The target is a tetratricopeptide repeat protein from Burkholderiaceae.

Target sequence: MESDRTYLDAYLNLGCLLSECGRYDDAIEVWCNALLENPDHHLLHFNLGVALEDSGRLEQALIAYRRSIELKHGFADAHFNAARIREELGQQTQAIRHYNAYRTLNRDG

Starting nanobody, numbered sequentially along the chain: QVQLQESGGGLVQAGGSLRLSCAASGTILRRYPVGWYRQAPGKEREFVAAIRVSGSTNYADSVKGRFTISRDNAKNTVYLQMNSLKPEDTAVYYCAVYVGPGDSADELIYWGQGTQVTVSS

This is the structural model for those sequences.
């Protein structure tokens, strides 16, 4: 009954270790496998986004951050990371929307 | 553009069986992992079963031994055979294909619209 949560914890631990070691492609694979069983977990999408961003796949990182925000609208870190990418891509209007959301969430929280 | 269509849902008495189908155009269901998920009223959507490109499968503990996921590559269709159904299996069942990060993908996961399964006592 509780085995799915135990496997999720193992995926989270392994993915974080791989990311800390700079093995971003391996971390991406771990996150993608975890998402197959836990597709509505906002932190998995966020962690995937971070690994994608660190490996230089900025457009794919935005997709993951957007999904994380859709699953948890008040997830300030995802807005901040998305804003940085939008700014780097020259998409200032979208970056400002994310920065405003980030500031609002931190101000209220 | 990925479009998934579930079918095979309906009303069945406890102890009965249903087979759900998930179909898509093209070859997408044989090229990517596919999962089945369900959501009962007032509950979060939960994992039911998955089949990977390799053919390996995984199941939620609550359905092991009763449900079988399979893929027919010739028909580009994934099935969920549901046996020994219980009232607690009542839910909307969704299939999803996990395309993951890719150059041409605009989503990581594509979802079907869902099919209702109702198990009466």
């Amino acid at each position: 009954m509780e085995s799915d949560r135990t496997y999720l914890d193992a995926y989270l631990n392994l993915g974080c270790l791989l990311s800390e070691c700079g093995r971003y492609d391996d971390a991406i694979e771990v996150w993608c496998n975890a998402l197959l069983e836990n597709p509505d977990h906002h932190l998995l999408h966020f962690n995937l986004g971070v690994a994608l961003e660190d490996s230089g796949r900025l457009e794919q990182a935005l997709i993951a951050y957007r999904r994380s925000i859709e699953l948890k609208h008040g997830f300030a870190d995802a807005h901040f990371n998305a804003a940085r990418i939008r700014e780097e891509l020259g998409q200032q209007t979208q970056a400002i929307r994310h920065y405003n959301a980030y500031r609002t969430l931190n101000r209220d929280g | 553009q990925v479009q998934l269509q579930e079918s095979g849902g309906g009303l069945v008495q406890a102890g009965g069986s249903l087979r759900l189908s998930c179909a898509a155009s093209g070859t997408i269901l044989r090229r990517y992992p596919v999962g089945w998920y369900r959501q009962a009223p007032g509950k979060e959507r939960e994992f039911v079963a998955a089949i990977r490109v390799s053919g390996s499968t995984n199941y939620a503990d609550s359905v092991k031994g009763r449900f079988t996921i399979s893929r027919d590559n010739a028909k580009n269709t994934v099935y969920l055979q549901m046996n020994s159904l219980k009232p607690e299996d009542t839910a909307v069942y969704y299939c999803a294909v996990y395309v993951g990060p890719g150059d041409s993908a605009d989503e990581l996961i594509y979802w079907g619209q869902g099919t209702q399964v109702t198990v009466s006592s």

All structures and changes in binding described here come from computation, not from experiment.

## Candidate 1: A50W

The replacement under evaluation is A50W, and the result is predicted to bind more tightly than the starting nanobody. In CDR2, the small A50 touches only the target's L36. Tryptophan keeps that contact, lies against the neighboring target residue E37 and forms a hydrogen bond with it.

A large ring with a hydrogen bond donor seems well suited to a spot where a greasy side chain sits beside an acidic one. The binder's R52 stops packing on L36 and its P101 leaves the target's C32, but the trade appears worthwhile. This becomes the current lead.

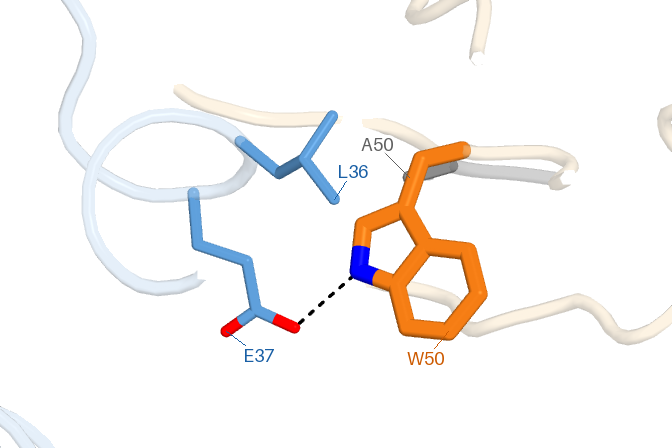
A50W beside target L36 and E37, with the old side chain in gray, the new one in orange and target residues in blue. In every panel, a dashed line is a polar contact in that particular model; the text follows the consensus of the predictions, so the two can differ.

## Candidate 2: W50I/Y98H

The W50I/Y98H variant is predicted to bind far less strongly than the current lead. In the lead, W50 covers target L36 and E37, while Y98 in CDR3 rests on target L35 and L36 and hydrogen bonds to the L35 backbone. The variant has no reliable modelled pose. Isoleucine cannot supply tryptophan's hydrogen bond, and histidine is smaller and more polar than tyrosine, so either could be responsible. Neither is kept.

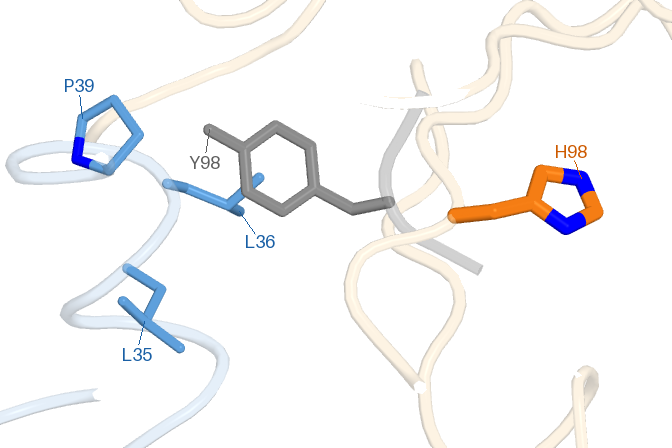
The Y98H replacement, shown with target L35, L36 and P39.

## Candidate 3: D106W

For D106W, the predicted binding outlook is negative. D106 in CDR3 only grazes the target's I63 and R66, and tryptophan does no more despite its size. Elsewhere, the binder's framework residue Y37 loses its packing against target L36. The added bulk seems to buy nothing here, though the local contacts do not really explain the decline. D106 stays.

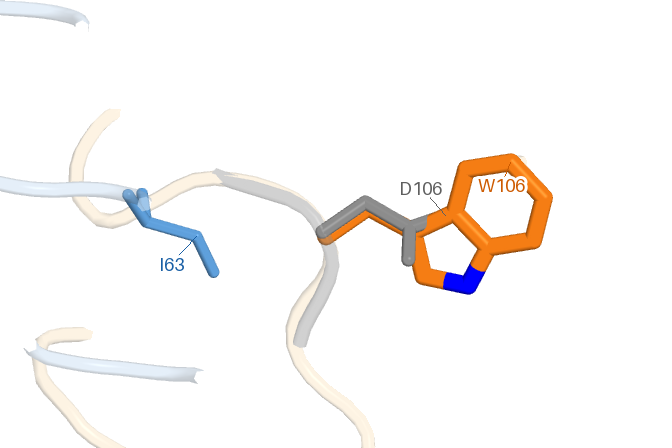
D106W near target I63.

## Candidate 4: N58T

With N58T, binding is predicted to be severely impaired. N58 in CDR2 hydrogen bonds to target E37, the same glutamate that W50 engages. With threonine, the nanobody cannot be placed on the target with confidence. Threonine can also donate a hydrogen bond, but it is shorter and branches near the backbone, so it may fail to reach. The lead keeps N58.

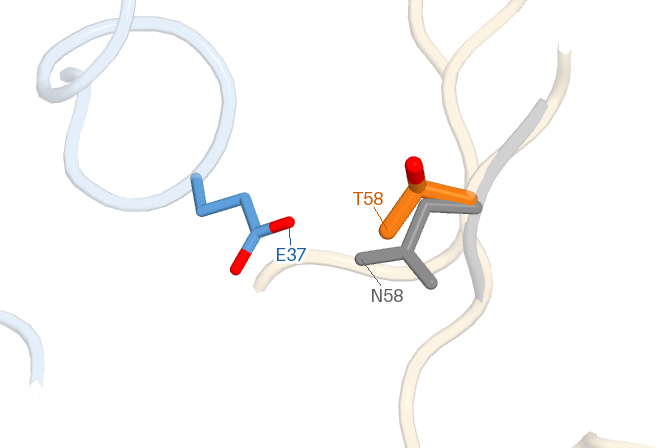
N58T overlaid on the earlier design's pose, with target E37.

## Candidate 5: R52T

Next comes R52T, which gives a looser predicted binder than the current lead. In the lead, R52 extends from CDR2 to hydrogen bond with the target's N33. Threonine makes no consistent contact with the target. Arginine's long chain and polar tip probably span a gap that a short side chain cannot, and the replacement is dropped.

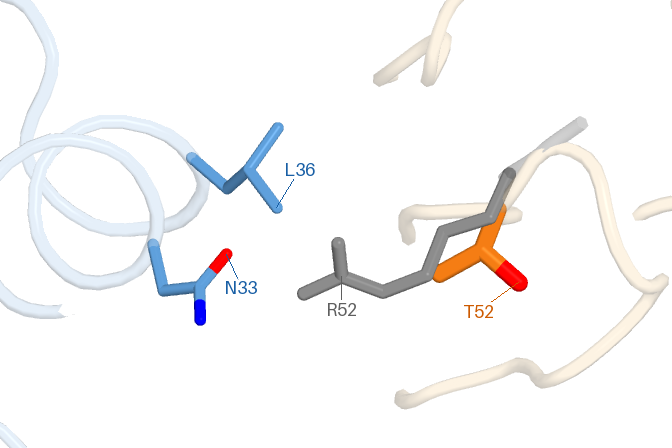
R52T with target N33 and L36.

## Candidate 6: Y98R

The Y98R variant is expected to bind much less strongly. It gives up the tyrosine ring that lies on target L35 and L36, and no dependable pose emerges. A flexible, positively charged side chain is plausibly a poor partner for these leucines. Because W50 is intact, this also shows that a change at binder position 98 alone can undo the modelled complex. The lead is unchanged.

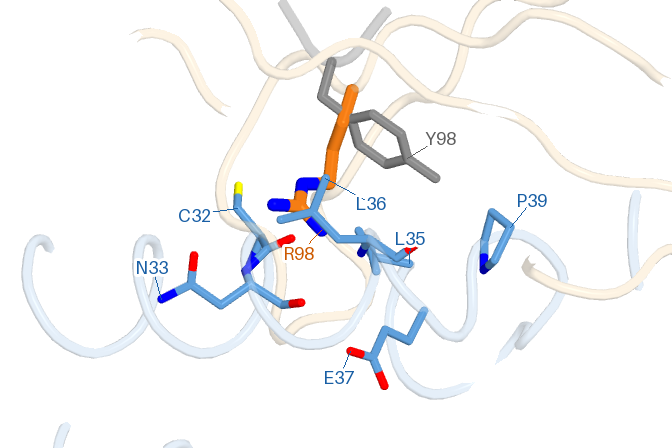
Y98R overlaid on the earlier design's pose, among target residues including L35, L36 and P39.

## Candidate 7: P33A/Y98F

The outlook for P33A/Y98F is positive, with tighter binding predicted. In CDR1, P33 packs against target L36, whereas alanine only brushes it. At binder position 98, phenylalanine gives up the hydrogen bond to the target's L35 backbone, keeps the packing on L35 and L36, and adds P39.

That hydrogen bond is evidently dispensable in this combination, and a plain aromatic ring looks like a good match for the nonpolar surface. The gain cannot be assigned to either replacement alone. Both join W50 in the current lead.

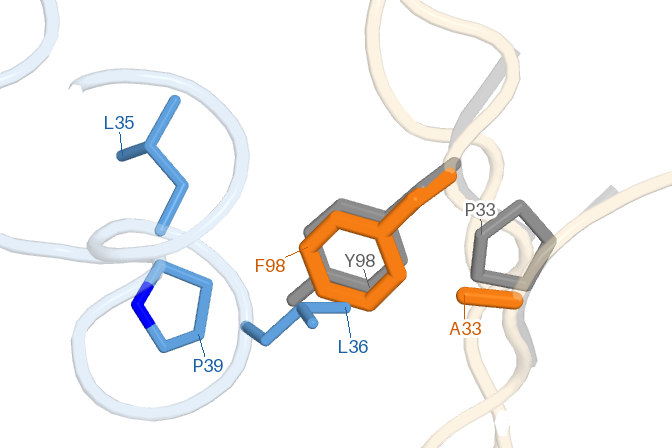
P33A/Y98F with target L35, L36 and P39.

## Candidate 8: R52I

Modelled binding under R52I is greatly weakened. The hydrogen bond to target N33 disappears, and isoleucine makes only glancing contact with target L36. The binder's I109 picks up target P39, but its Y37 no longer packs on L36 and its W50 no longer packs on E37. Like threonine, isoleucine is short and branched, and its extra nonpolar surface seems no substitute for arginine's polar reach. R52 stays.

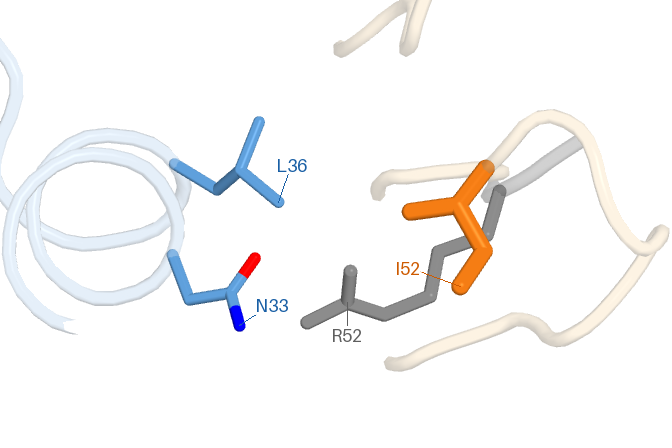
R52I with target N33 and L36.

## Candidate 9: L108Q

Here the replacement is L108Q, and the resulting nanobody is predicted to be a far looser binder. L108 in CDR3 sits against the target's L48, I63 and A64, a nonpolar patch on its helices. Glutamine holds no lasting contact, and the nanobody adopts a different pose. The patch offers little to a polar amide, which suggests that hydrophobic packing here helps to position the whole binder. The lead remains as it is.

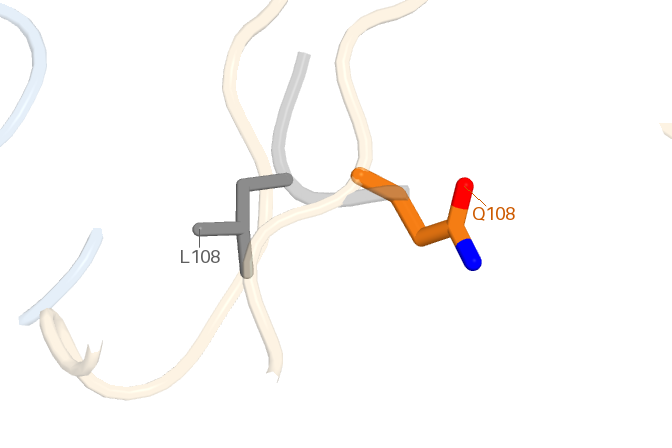
L108Q, with the old binder overlaid on the new pose and no target residue near enough to draw.

## Candidate 10: L108F

The L108F variant is predicted to bind more strongly. Phenylalanine retains leucine's contacts with target L48, I63 and A64, and extends to target L52 and Q60. Nearby, the binder's P101 trades target Q60 for C32, and its I109 comes to rest on target P39.

Together with the glutamine result, this suggests a site that favors nonpolar surface and has more room than leucine fills. F108 is carried forward in the current lead.

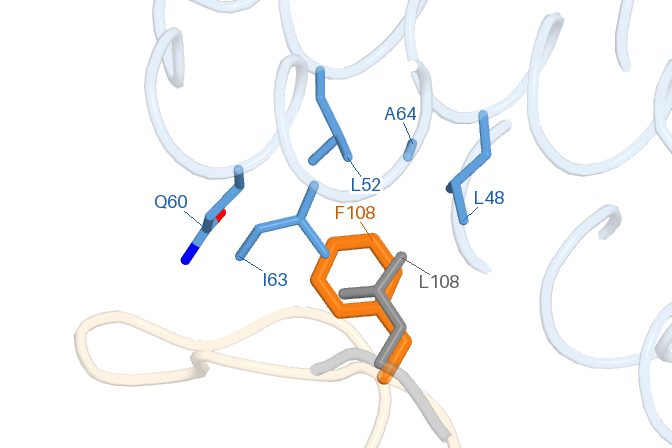
L108F with target L48, L52, Q60, I63 and A64.

## Candidate 11: R52F

For R52F, the predicted outlook is strongly negative. Phenylalanine cannot form the hydrogen bond to target N33 and scarcely meets target L36. The pose shifts, with the binder's W50 losing both its packing and its hydrogen bond at target E37, and its F98 losing target L35.

Threonine, isoleucine and phenylalanine all forfeit N33 and all fare worse, so bulk alone does not seem to be what arginine contributes. The lead retains R52.

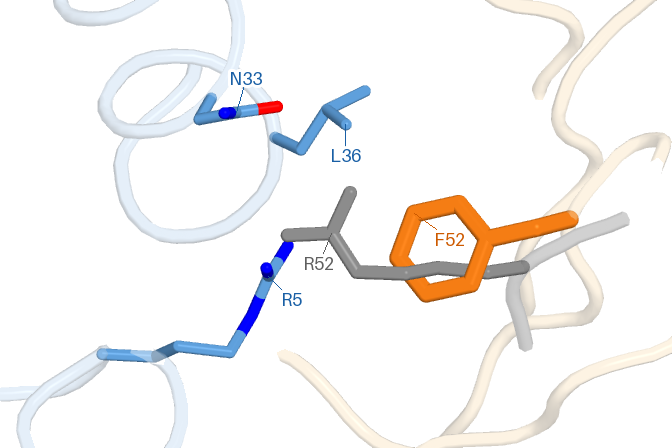
R52F with target R5, N33 and L36.

## Candidate 12: P101D

Binding under P101D is expected to suffer badly. P101 in CDR3 nestles against the target's C32 and L52, and aspartate leaves the complex without a credible pose. It would bring a negative charge to a nonpolar contact and also remove proline's constraint on the loop. Either effect could account for the loss, and P101 stays.

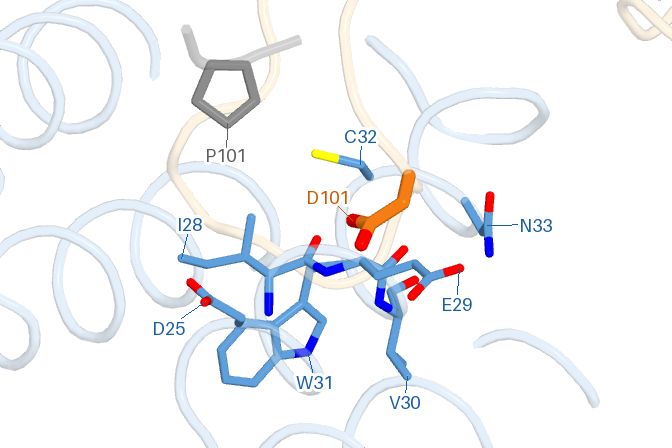
P101D overlaid on the earlier design's pose, near target residues including I28, E29 and C32.

## Candidate 13: E107D/F108L

The pair being evaluated is E107D/F108L, which yields a weaker predicted binder than the current lead. In CDR3, aspartate preserves the salt bridge that E107 makes with target R66. Leucine at position 108 holds on to target I63 and A64 but lets go of L48, L52 and Q60, while the binder's P101 regains Q60.

The reduced packing is a likely cause, since it reverses the favorable replacement in candidate 10, but a cost from the shorter acid cannot be excluded. Neither is adopted.

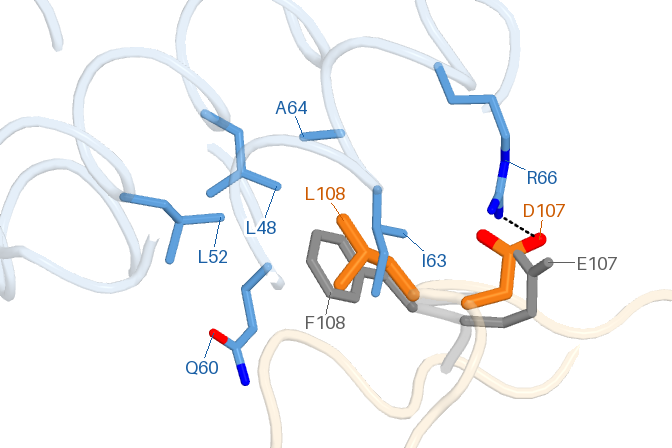
E107D/F108L with target L48, L52, Q60, I63, A64 and R66.

## Candidate 14: A105L/D106W

The A105L/D106W variant is expected to bind much more weakly. In the lead, both CDR3 residues sit at the fringe of the interface, A105 just touching target I63 and D106 just touching I63 and R66. Now L105 packs on target Q60, I63 and A64, and W106 on target C32, L35 and L36.

These are surfaces that the lead already covers with F108, P101 and F98. The pose shifts, and W50 loses its hold on target E37. The binder's R45 does escape a like-charge approach to target R67, but overall the new contacts seem to come at the expense of a better arrangement. D106W is also unfavorable alone in an earlier lead, while A105L's share is unknown. Both are discarded.

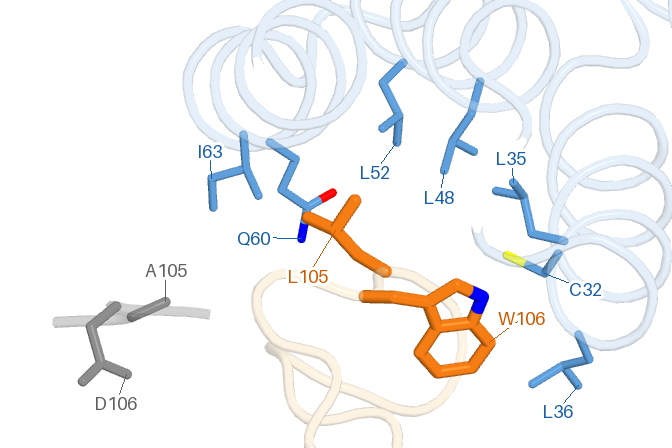
A105L/D106W, with the old binder overlaid on the new pose and target residues including C32, L35, L36, Q60 and I63.

## Candidate 15: F98W

The computed binding outlook for F98W is negative. F98 spans the target's L35, L36 and P39, whereas tryptophan keeps L35, reaches C32 and loses the other contacts. The binder's A33 now packs on L36, apparently without making up the difference. The larger ring seems to fit this surface less well, so F98 stays.

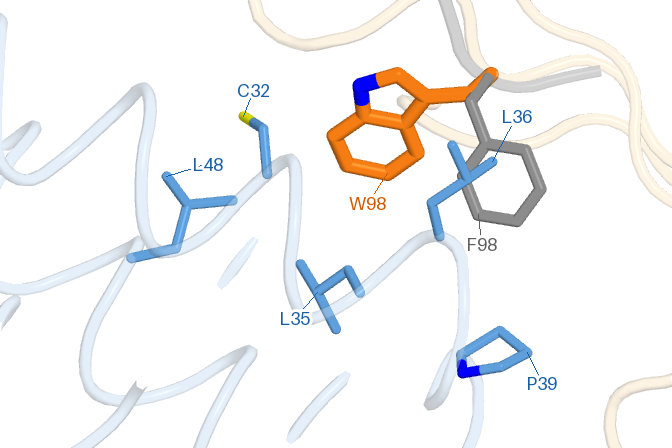
F98W with target C32, L35, L36, P39 and L48.

## Candidate 16: F98S

Under F98S, predicted binding drops sharply. Serine removes the ring that covers target L35, L36 and P39, and no trustworthy pose is found. So small and polar a side chain would probably leave that patch uncovered. The lead is retained.

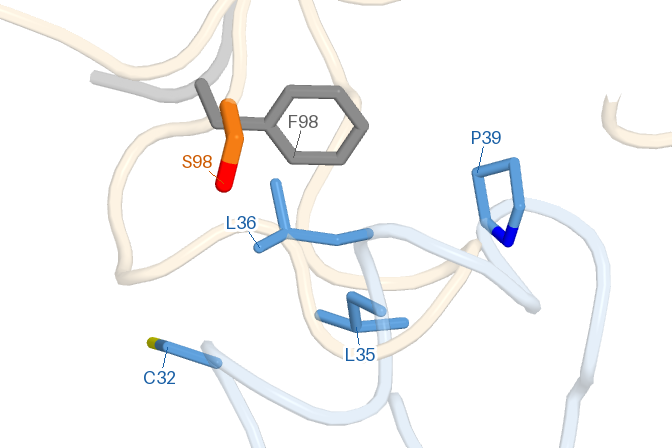
F98S overlaid on the earlier design's pose, with target C32, L35, L36 and P39.

## Candidate 17: F98M

With F98M under evaluation, the nanobody is predicted to bind far more loosely than the current lead. Methionine is nonpolar and fairly large, yet it too gives no convincing pose in place of the ring on target L35, L36 and P39. Hydrophobicity alone appears insufficient, and the flat, rigid shape of phenylalanine or tyrosine may be what matters. F98 is kept.

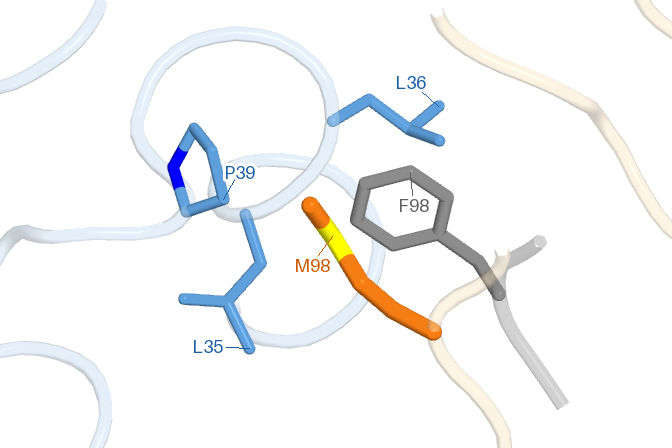
F98M overlaid on the earlier design's pose, with target L35, L36 and P39.

## What this target wants from a binder

The best design is candidate 10, which carries P33A/A50W/Y98F/L108F. It has a confidently modelled interface and is predicted to bind far better than the starting nanobody.

Its sequence: QVQLQESGGGLVQAGGSLRLSCAASGTILRRYAVGWYRQAPGKEREFVAWIRVSGSTNYADSVKGRFTISRDNAKNTVYLQMNSLKPEDTAVYYCAVFVGPGDSADEFIYWGQGTQVTVSS

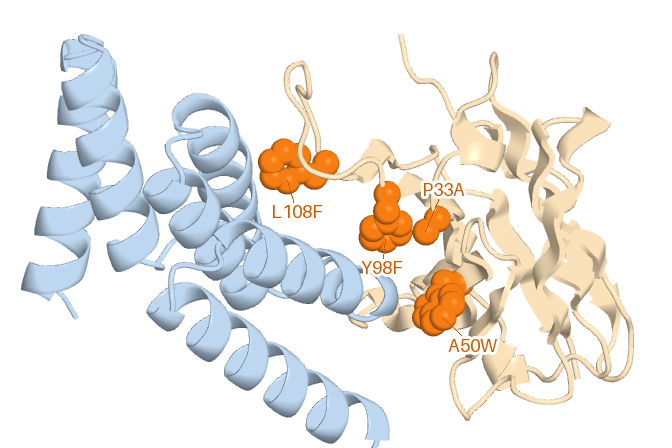
The final complex, with the target in pale blue, the binder in pale orange and side chains that differ from the start as orange spheres.

The predictions favor aromatic side chains matched in size to their sites. Tryptophan suits binder position 50, where it covers target L36 and hydrogen bonds to E37. A six-membered ring suits position 98 over the target's L35 and L36, with phenylalanine, introduced together with A33, also reaching P39. Phenylalanine at 108 fills out the target patch formed by L48, L52, Q60, I63 and A64, and proline is favored over aspartate at 101, against target C32 and L52.

Around this core, the models favor polar side chains with enough reach: R52 for target N33 and N58 for target E37. The best design also keeps salt bridges from E107 to target R66 and from R45 to target D40, backbone hydrogen bonds from G102 to target Q60 and at target L36 from Y37, and framework packing by F47 and W111. Their individual importance is untested.

The predictions argue against short or nonpolar residues at binder position 52, threonine at 58, a negative charge at 101 and a polar amide at 108. At 98, they disfavor non-aromatic side chains and the larger tryptophan. They also discourage added bulk at 106, alone or together with 105, where even extensive new packing accompanies a shifted pose and weaker predicted binding.